Designing a minibinder against a phage tail assembly protein

The target is a phage tail assembly protein from Pseudomonadota, possibly a single domain of it.

Target sequence: MTQKAAQPDQAAIALDTPIQRGEQTITDVMLRKPRSGELRGLTLNDLLHMEAGALIKLIPRISTPMLTETDMNRLDPADLTQMGTAVAGFLLPRAMKAADSLPV

Starting binder sequence: GLKEAVDEILDSFEKIAKKSGNDGNVEQVKQKAYKLYDAVMKEAAEDDGDSSQVYIFLMTAIFVILMRYFKKYGVSSDAMLELVALFRELA

Structure prediction before any mutation:
């Protein structure tokens, strides 16, 4: 094996559509790599296919600031897609993470 | 099969990138994806693993590469969602 995995254990997501919480505005969300227990009730296949229902359940468990169900239901589809891409990256096998993380 | 799916998503990626005016590195990205395909297929031939898992992991890995390119070069949200729709169809 000649390449090292460079996929970060967390991803910063700058929201295209900030989340409003009363007077608070959330513009950036940090996602971390989920632990296996945090995948309970979800399938790897649904997450790798970026299934919206699975992402809506998972992302509150791994986000900072912690997103709520209300936040997830109001999320811009493009922001959900960016978050889903980060999640998929966290879940790839190490061999594919090394290739995936190489800069373009 | 898998090769046809890889060809199709990379062709669509190229079309979307060109429409967005962000096609400077398209060939390098496609070559990176094909190198990953070749490496994965070599490993799969030596491994007695589940071929359906190879399919979804490879397609997802390529998809992540393409989405990171689009994010880096500021491709529109509509263009990114177009690629997502194709990925979900092929995977």
């Amino acid at each position: 094996m000649t390449q090292k995995a460079a996929q970060p254990d967390q991803a910063a997501i700058a929201l295209d559509t900030p989340i409003q919480r009363g007077e608070q505005t959330i513009t950036d969300v940090m996602l971390r790599k989920p632990r296996s227990g945090e995948l309970r009730g979800l399938t790897l296949n649904d997450l790798l296919h970026m299934e919206a229902g699975a992402l809506i359940k998972l992302i509150p468990r791994i986000s900072t600031p912690m997103l709520t169900e209300t936040d997830m239901n109001r999320l811009d589809p493009a922001d959900l897609t960016q978050m889903g891409t980060a999640v998929a990256g966290f879940l790839l096998p190490r061999a594919m993470k090394a290739a995936d993380s190489l800069p373009v | 099969g898998l090769k046809e799916a890889v060809d199709e998503i990379l062709d669509s990626f190229e079309k979307i990138a060109k429409k967005s005016g962000n096609d400077g590195n398209v060939e390098q990205v496609k070559q990176k994806a094909y190198k990953l395909y070749d490496a994965v297929m070599k490993e799969a031939a030596e491994d007695d693993g589940d071929s359906s898992q190879v399919y979804i992991f490879l397609m997802t890995a390529i998809f992540v590469i393409l989405m990171r390119y689009f994010k880096k070069y500021g491709v529109s949200s509509d263009a990114m969602l177009e690629l997502v729709a194709l990925f979900r169809e092929l995977a």

All structures and binding changes described here are computed predictions, not experimental observations.

1. What happens when the starting binder, our first parent, takes A to V at position 61 and R to L at position 68? Prediction: computed binding goes down sharply. Both sit in helix 3, where A61 rests against target L92 and M96, and R68 hydrogen-bonds to the backbone of target D100. The variant cannot be placed reliably on the target, so crowding at 61 and a lost bond at 68 are only possible explanations.

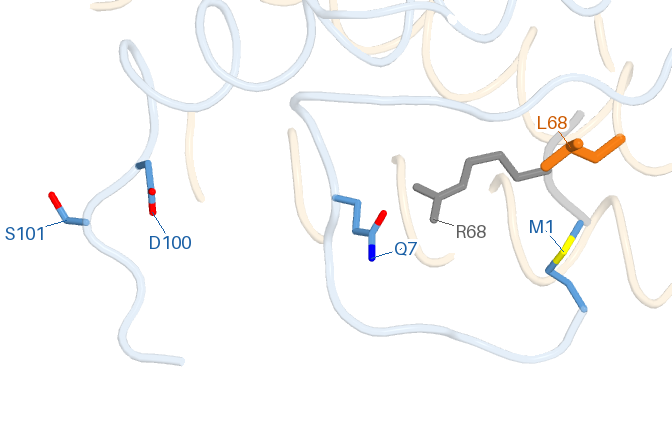
R to L at binder position 68, with target M1, Q7, D100 and S101; in all close-ups the old side chain is gray, the new one orange and the target's residues blue. Each close-up shows one of several predicted models, with close polar atoms joined by dashes; the description keeps to bonds found in a majority of the models.

2. How does I to T at position 56, in binder helix 3, fare? Prediction: it is expected to help binding. I56 lies against target L48 and H49, whereas the smaller threonine only grazes these and N45. Binder V64 gains contact with target A88 and binder R68 forms a salt bridge with target D100, though binder A91 loses its backbone hydrogen bond to target H49. A smaller, more polar residue may let the helix settle better. This design becomes the parent.

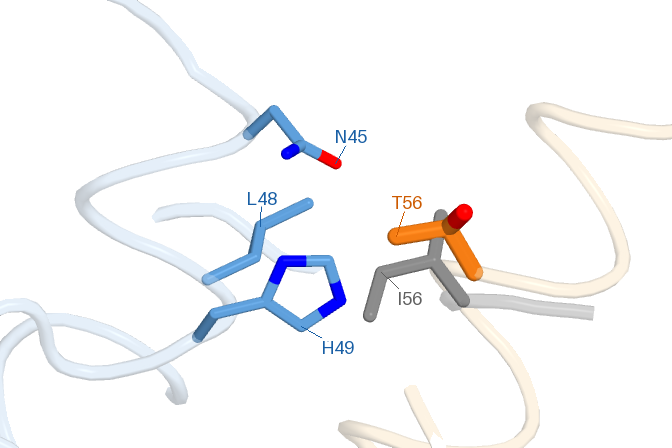
I to T at binder position 56, with target N45, L48 and H49.

3. What about Q to K at position 31 with T to A at position 60? Prediction: computed binding is essentially unchanged. Position 31, in binder helix 2, makes no lasting target contact either way. In helix 3, alanine keeps threonine's contact with target L48 but gives up L92, while binder F87 picks up target M50. These shifts may offset each other, and the parent stays.

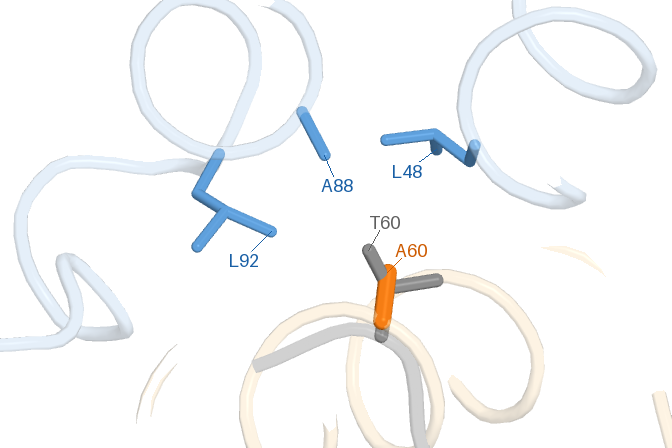
T to A at binder position 60, with target L48, A88 and L92.

4. Suppose T to A at position 60 comes with V to L at position 84? Prediction: the pair is predicted to strengthen binding. A60 again keeps only target L48. In binder helix 4, V84 hardly reaches target T81, but the longer leucine meets both T81 and M50. Binder L36, T56 and F87 gain contacts with target M96, H49 and M50, respectively. Comparison with step 3 points toward the leucine, though it is never tested alone. Both substitutions pass into the new parent.

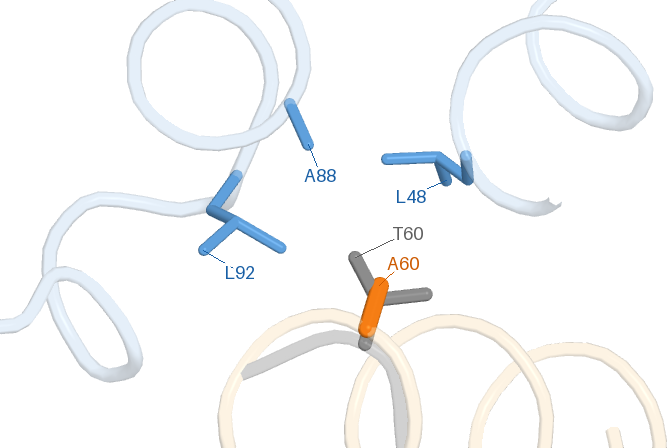
T to A at binder position 60, with target L48, A88 and L92.

5. What follows from L to I at position 36 and M to L at position 67? Prediction: predicted affinity falls steeply. Position 36, in binder helix 2, trades target M96 for A99, while position 67, in helix 3, keeps target T85. Binder F87 loses target M50, and binder K32 gains a hydrogen bond to the backbone of target A98. Side-chain shape may matter here beyond hydrophobicity, but these modest shifts do not fully explain so large a drop.

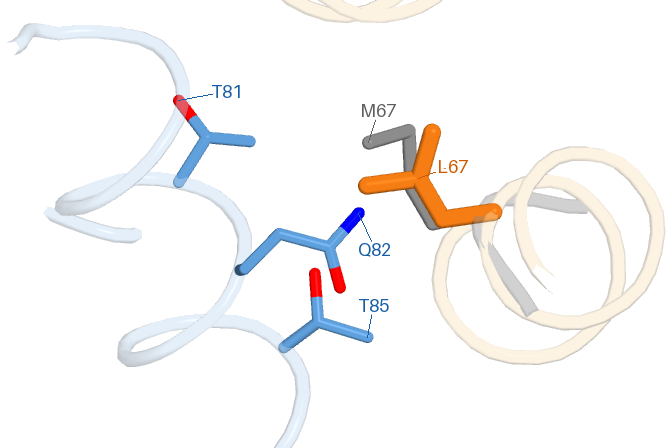
M to L at binder position 67, with target T81, Q82 and T85.

6. What does A to I at position 61 do by itself? Prediction: it is predicted to impair binding severely. Isoleucine touches target L92 and M96, just as alanine does. Binder L36 loses target M96, however, while binder K32 and K72 meet target L102 and V104. A bulkier, branched residue probably disturbs a close fit, which would also agree with the valine in step 1.

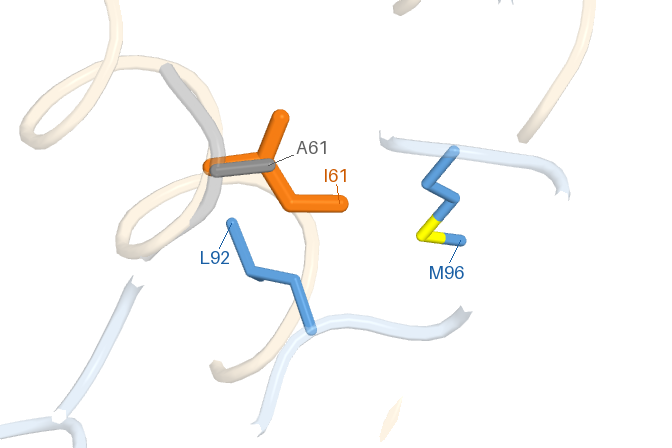
A to I at binder position 61, with target L92 and M96.

7. How does the binder respond to V to A at position 40, T to I at position 56 and F to W at position 57? Prediction: computed binding goes down. Position 40, in helix 2, keeps target M96, and position 56 keeps L48 and H49. In helix 3, F57 sits among target L44, L48, P93 and M96; tryptophan adds L91 and L92. Wider contact need not mean a better fit. Undoing step 2 may contribute, but the effects cannot be separated.

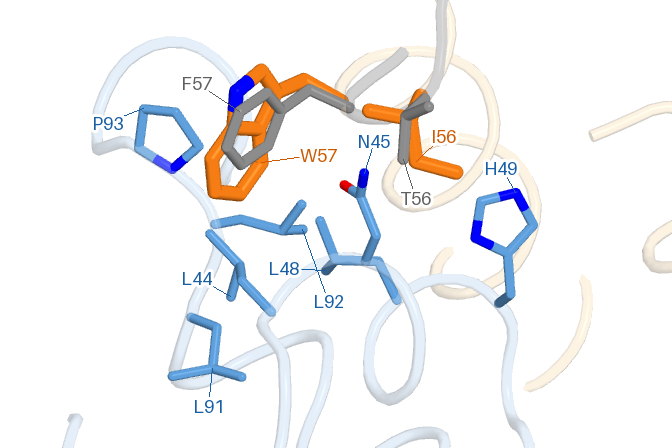
F to W at binder position 57 and T to I at position 56, with target L44, N45, L48, H49, L91, L92 and P93.

8. And V to W at position 29, F to M at position 57 and A to V at position 60? Prediction: together they are expected to hurt binding. In binder helix 2, position 29 loses target P103. M57 no longer reaches target L44, while V60 adds L92. Binder V64 loses target A88, and binder L84 and F87 both lose target M50. The combination seems to loosen hydrophobic packing across the interface.

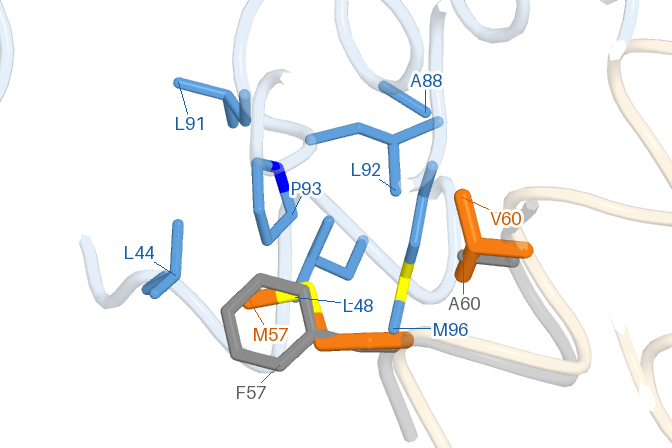
F to M at binder position 57 and A to V at position 60, with target L44, L48, A88, L91, L92, P93 and M96.

9. What comes of R to K at position 68, L to F at position 81 and A to L at position 91? Prediction: they are predicted to weaken binding. R68 only brushes target G89 and L102 in this parent, whereas lysine forms a salt bridge with D100. F81, in binder helix 4, adds target A78 to P77. At the binder's end, L91 replaces a backbone hydrogen bond to target H49 with packing, and binder R88 bonds to that residue's backbone. But binder T56, L84 and F87 lose target H49, T81 and M50, respectively, which may outweigh the gains.

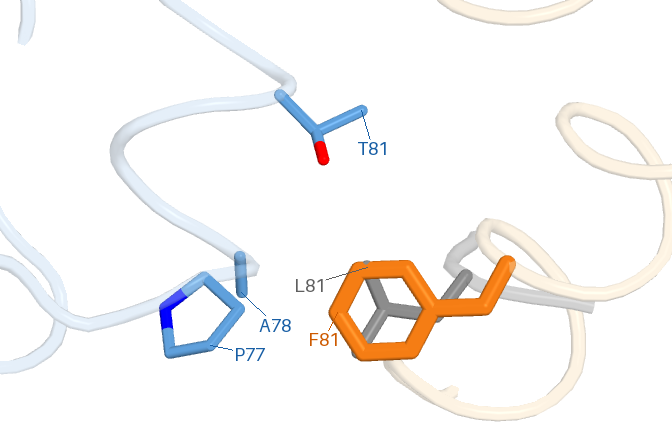
L to F at binder position 81, with target P77, A78 and T81.

10. What if we make V to T at position 40, M to Q at position 80 and R to K at position 88? Prediction: predicted affinity rises. T40 has less contact with target M96 than valine has. In binder helix 4, M80 scarcely meets target Q82, but glutamine's amide hydrogen-bonds to it. K88, in the same helix, keeps arginine's bond to the backbone of target M50 and also lies against that residue. Either gain could contribute, and all three substitutions enter the new parent.

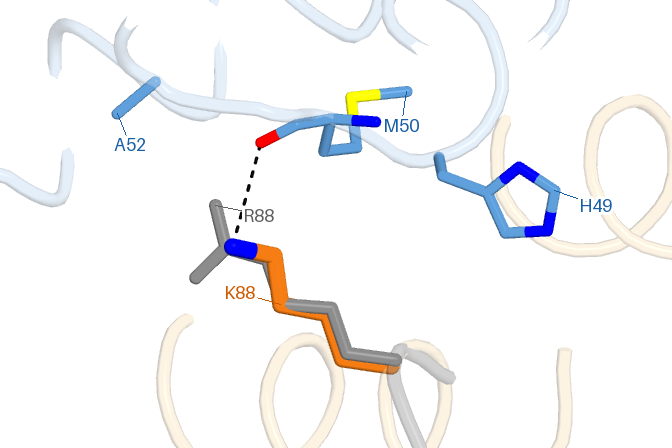
R to K at binder position 88, with target H49, M50 and A52.

11. Where do T to N at position 56, L to Q at position 58 and K to H at position 71 lead? Prediction: this helix 3 trio is expected to hurt binding. N56 exchanges packing against target L48 and H49 for hydrogen bonds to N45 and H49. Position 58 stays at the fringe of target M96, H71 adds a hydrogen bond to its contact with target Q82, and binder L81 loses target A78. New hydrogen bonds may not repay lost packing, since polar groups must shed water to form them.

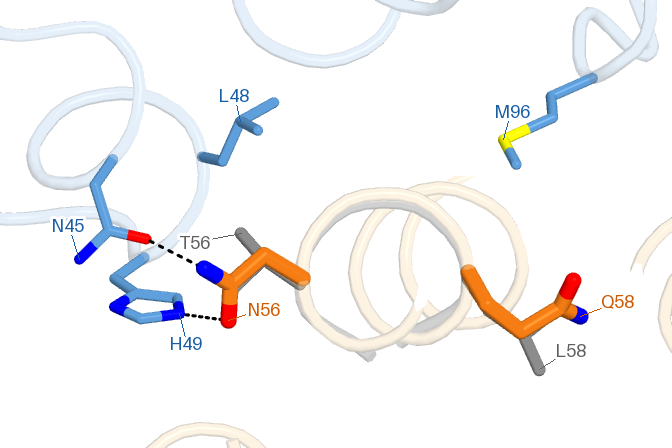
T to N at binder position 56 and L to Q at position 58, with target N45, L48, H49 and M96.

12. What is the effect of F to Y at position 57? Prediction: computed binding holds about level. Tyrosine keeps the contacts with target L44, L48, P93 and M96, while binder F63 and R68 gain target T81 and L102. The shared ring appears to do the work, with the hydroxyl tolerated. The parent keeps phenylalanine.

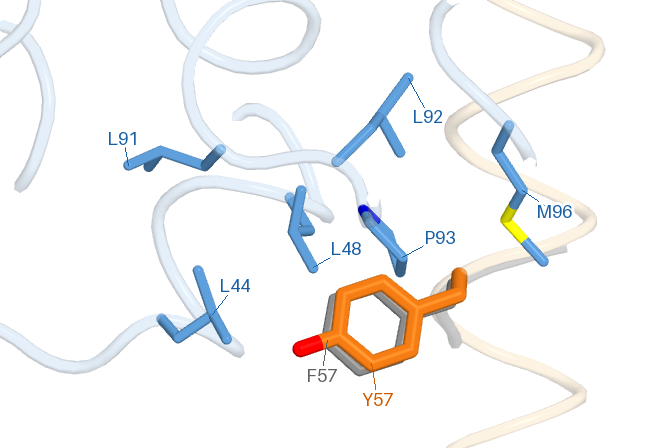
F to Y at binder position 57, with target L44, L48, L91, L92, P93 and M96.

13. How about K to N at position 32, L to R at position 36 and T to S at position 56? Prediction: computed binding goes down. K32, in binder helix 2, hydrogen-bonds to the backbone of target A99 and S101; the shorter asparagine has no stable contact. R36 keeps target M96 and bonds to its backbone. S56 trades target L48 and H49 for a hydrogen bond to N45. Binder R68 loses its salt bridge to target D100, and binder K71 loses target Q82. The grip on the target's C-terminal stretch seems looser, though no single substitution can be blamed.

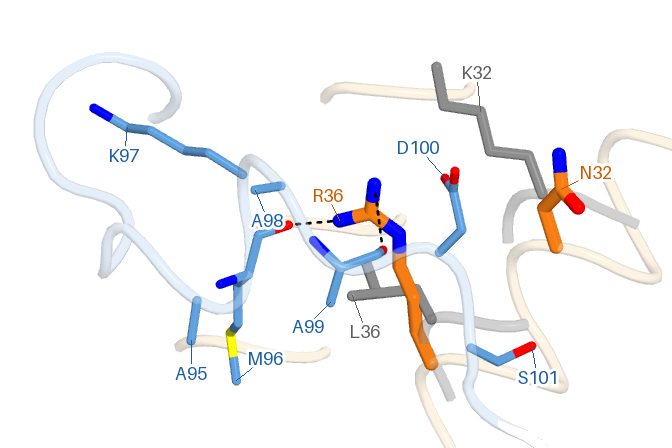
K to N at binder position 32 and L to R at position 36, with target A95, M96, K97, A98, A99, D100 and S101.

14. What does G to M at position 49 bring? Prediction: predicted affinity stays much the same. Neither residue in this binder loop keeps contact with the target, which probably explains the indifference. Binder F63 gains target T81 and T85 without evident benefit, and the parent is retained.

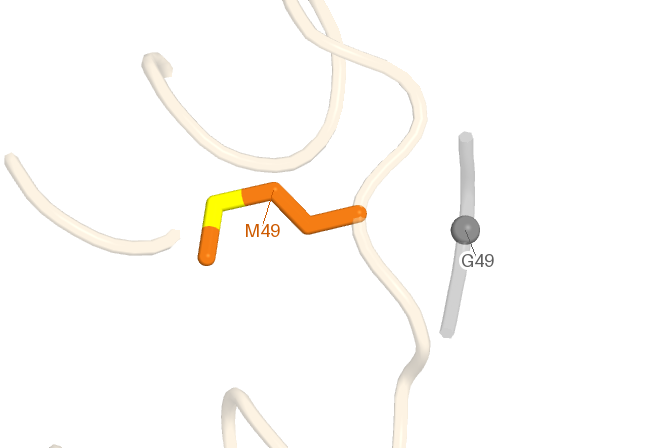
G to M at binder position 49, with no target residue near enough to draw.

15. What happens with F to I at position 87? Prediction: computed binding goes down sharply. F87, in binder helix 4, lies against target H49 and M50, while isoleucine holds neither. The ring's reach and flat face probably provide something that a shorter hydrophobic side chain cannot.

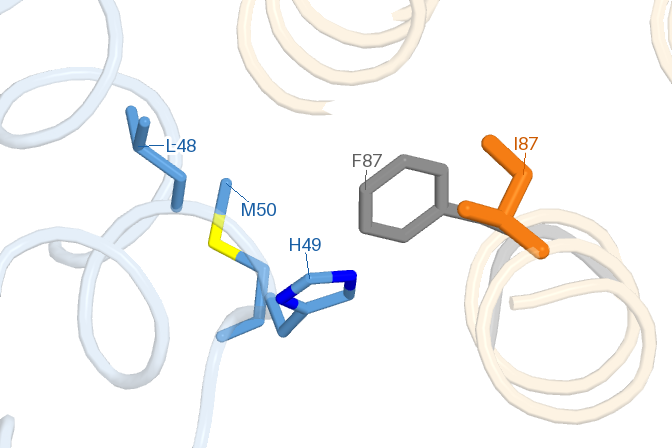
F to I at binder position 87, with target L48, H49 and M50.

16. What do L to Q at position 58 and Q to H at position 80 do? Prediction: the pair is predicted to impair binding. Position 58 still only skims target M96, and H80 keeps the hydrogen bond to target Q82, so the contacts offer no explanation. Q58 also appears in step 11, hinting that leucine may support the binder's own fold, but this is not isolated.

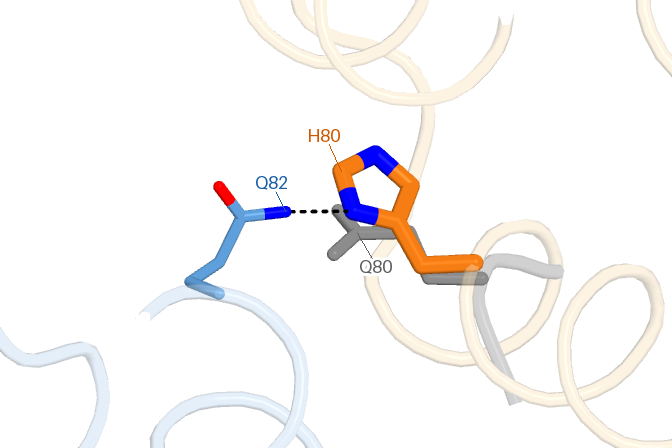
Q to H at binder position 80, with target Q82.

The best design is the parent from step 10, with predicted binding far stronger than at the start and a confidently modelled interface. It carries T40, T56, A60, Q80, L84 and K88.

Final binder sequence: GLKEAVDEILDSFEKIAKKSGNDGNVEQVKQKAYKLYDATMKEAAEDDGDSSQVYTFLMAAIFVILMRYFKKYGVSSDAQLELLALFKELA

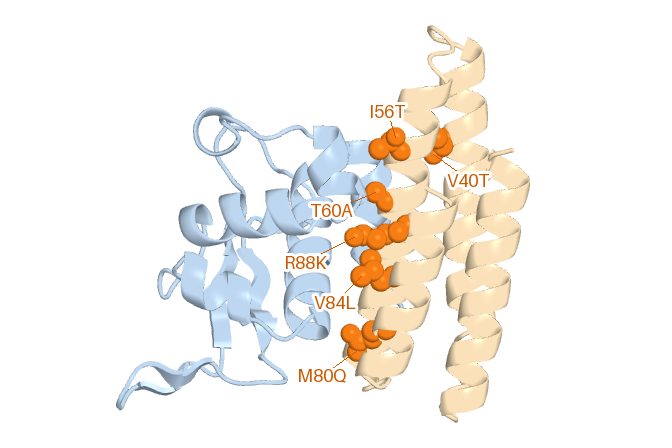
The whole final complex, with the target pale blue, the binder pale orange and side chains that differ from the start as orange spheres.

What does this target want from a binder? The predictions favor closely fitted hydrophobic packing from helices 3 and 4. Single substitutions give the clearest evidence: an aromatic ring at 87 against target H49 and M50, a small alanine at 61 against target L92 and M96, and threonine over isoleucine at 56 beside target L48 and H49. Phenylalanine and tyrosine both suit position 57, among target L44, L48, P93 and M96.

Combined substitutions give more tentative support to binder A60 beside target L48, L84 reaching target M50 and T81, and keeping binder L36, L58 and M67. The favored polar contacts join binder K32 to the backbone of target A99 and S101, R68 to target D100, Q80 to target Q82, and K88 to the backbone of target M50. The predictions argue against bulk at 61, losing the ring at 87, and combinations that buy new contacts at the expense of packing around target L48, H49 and M50.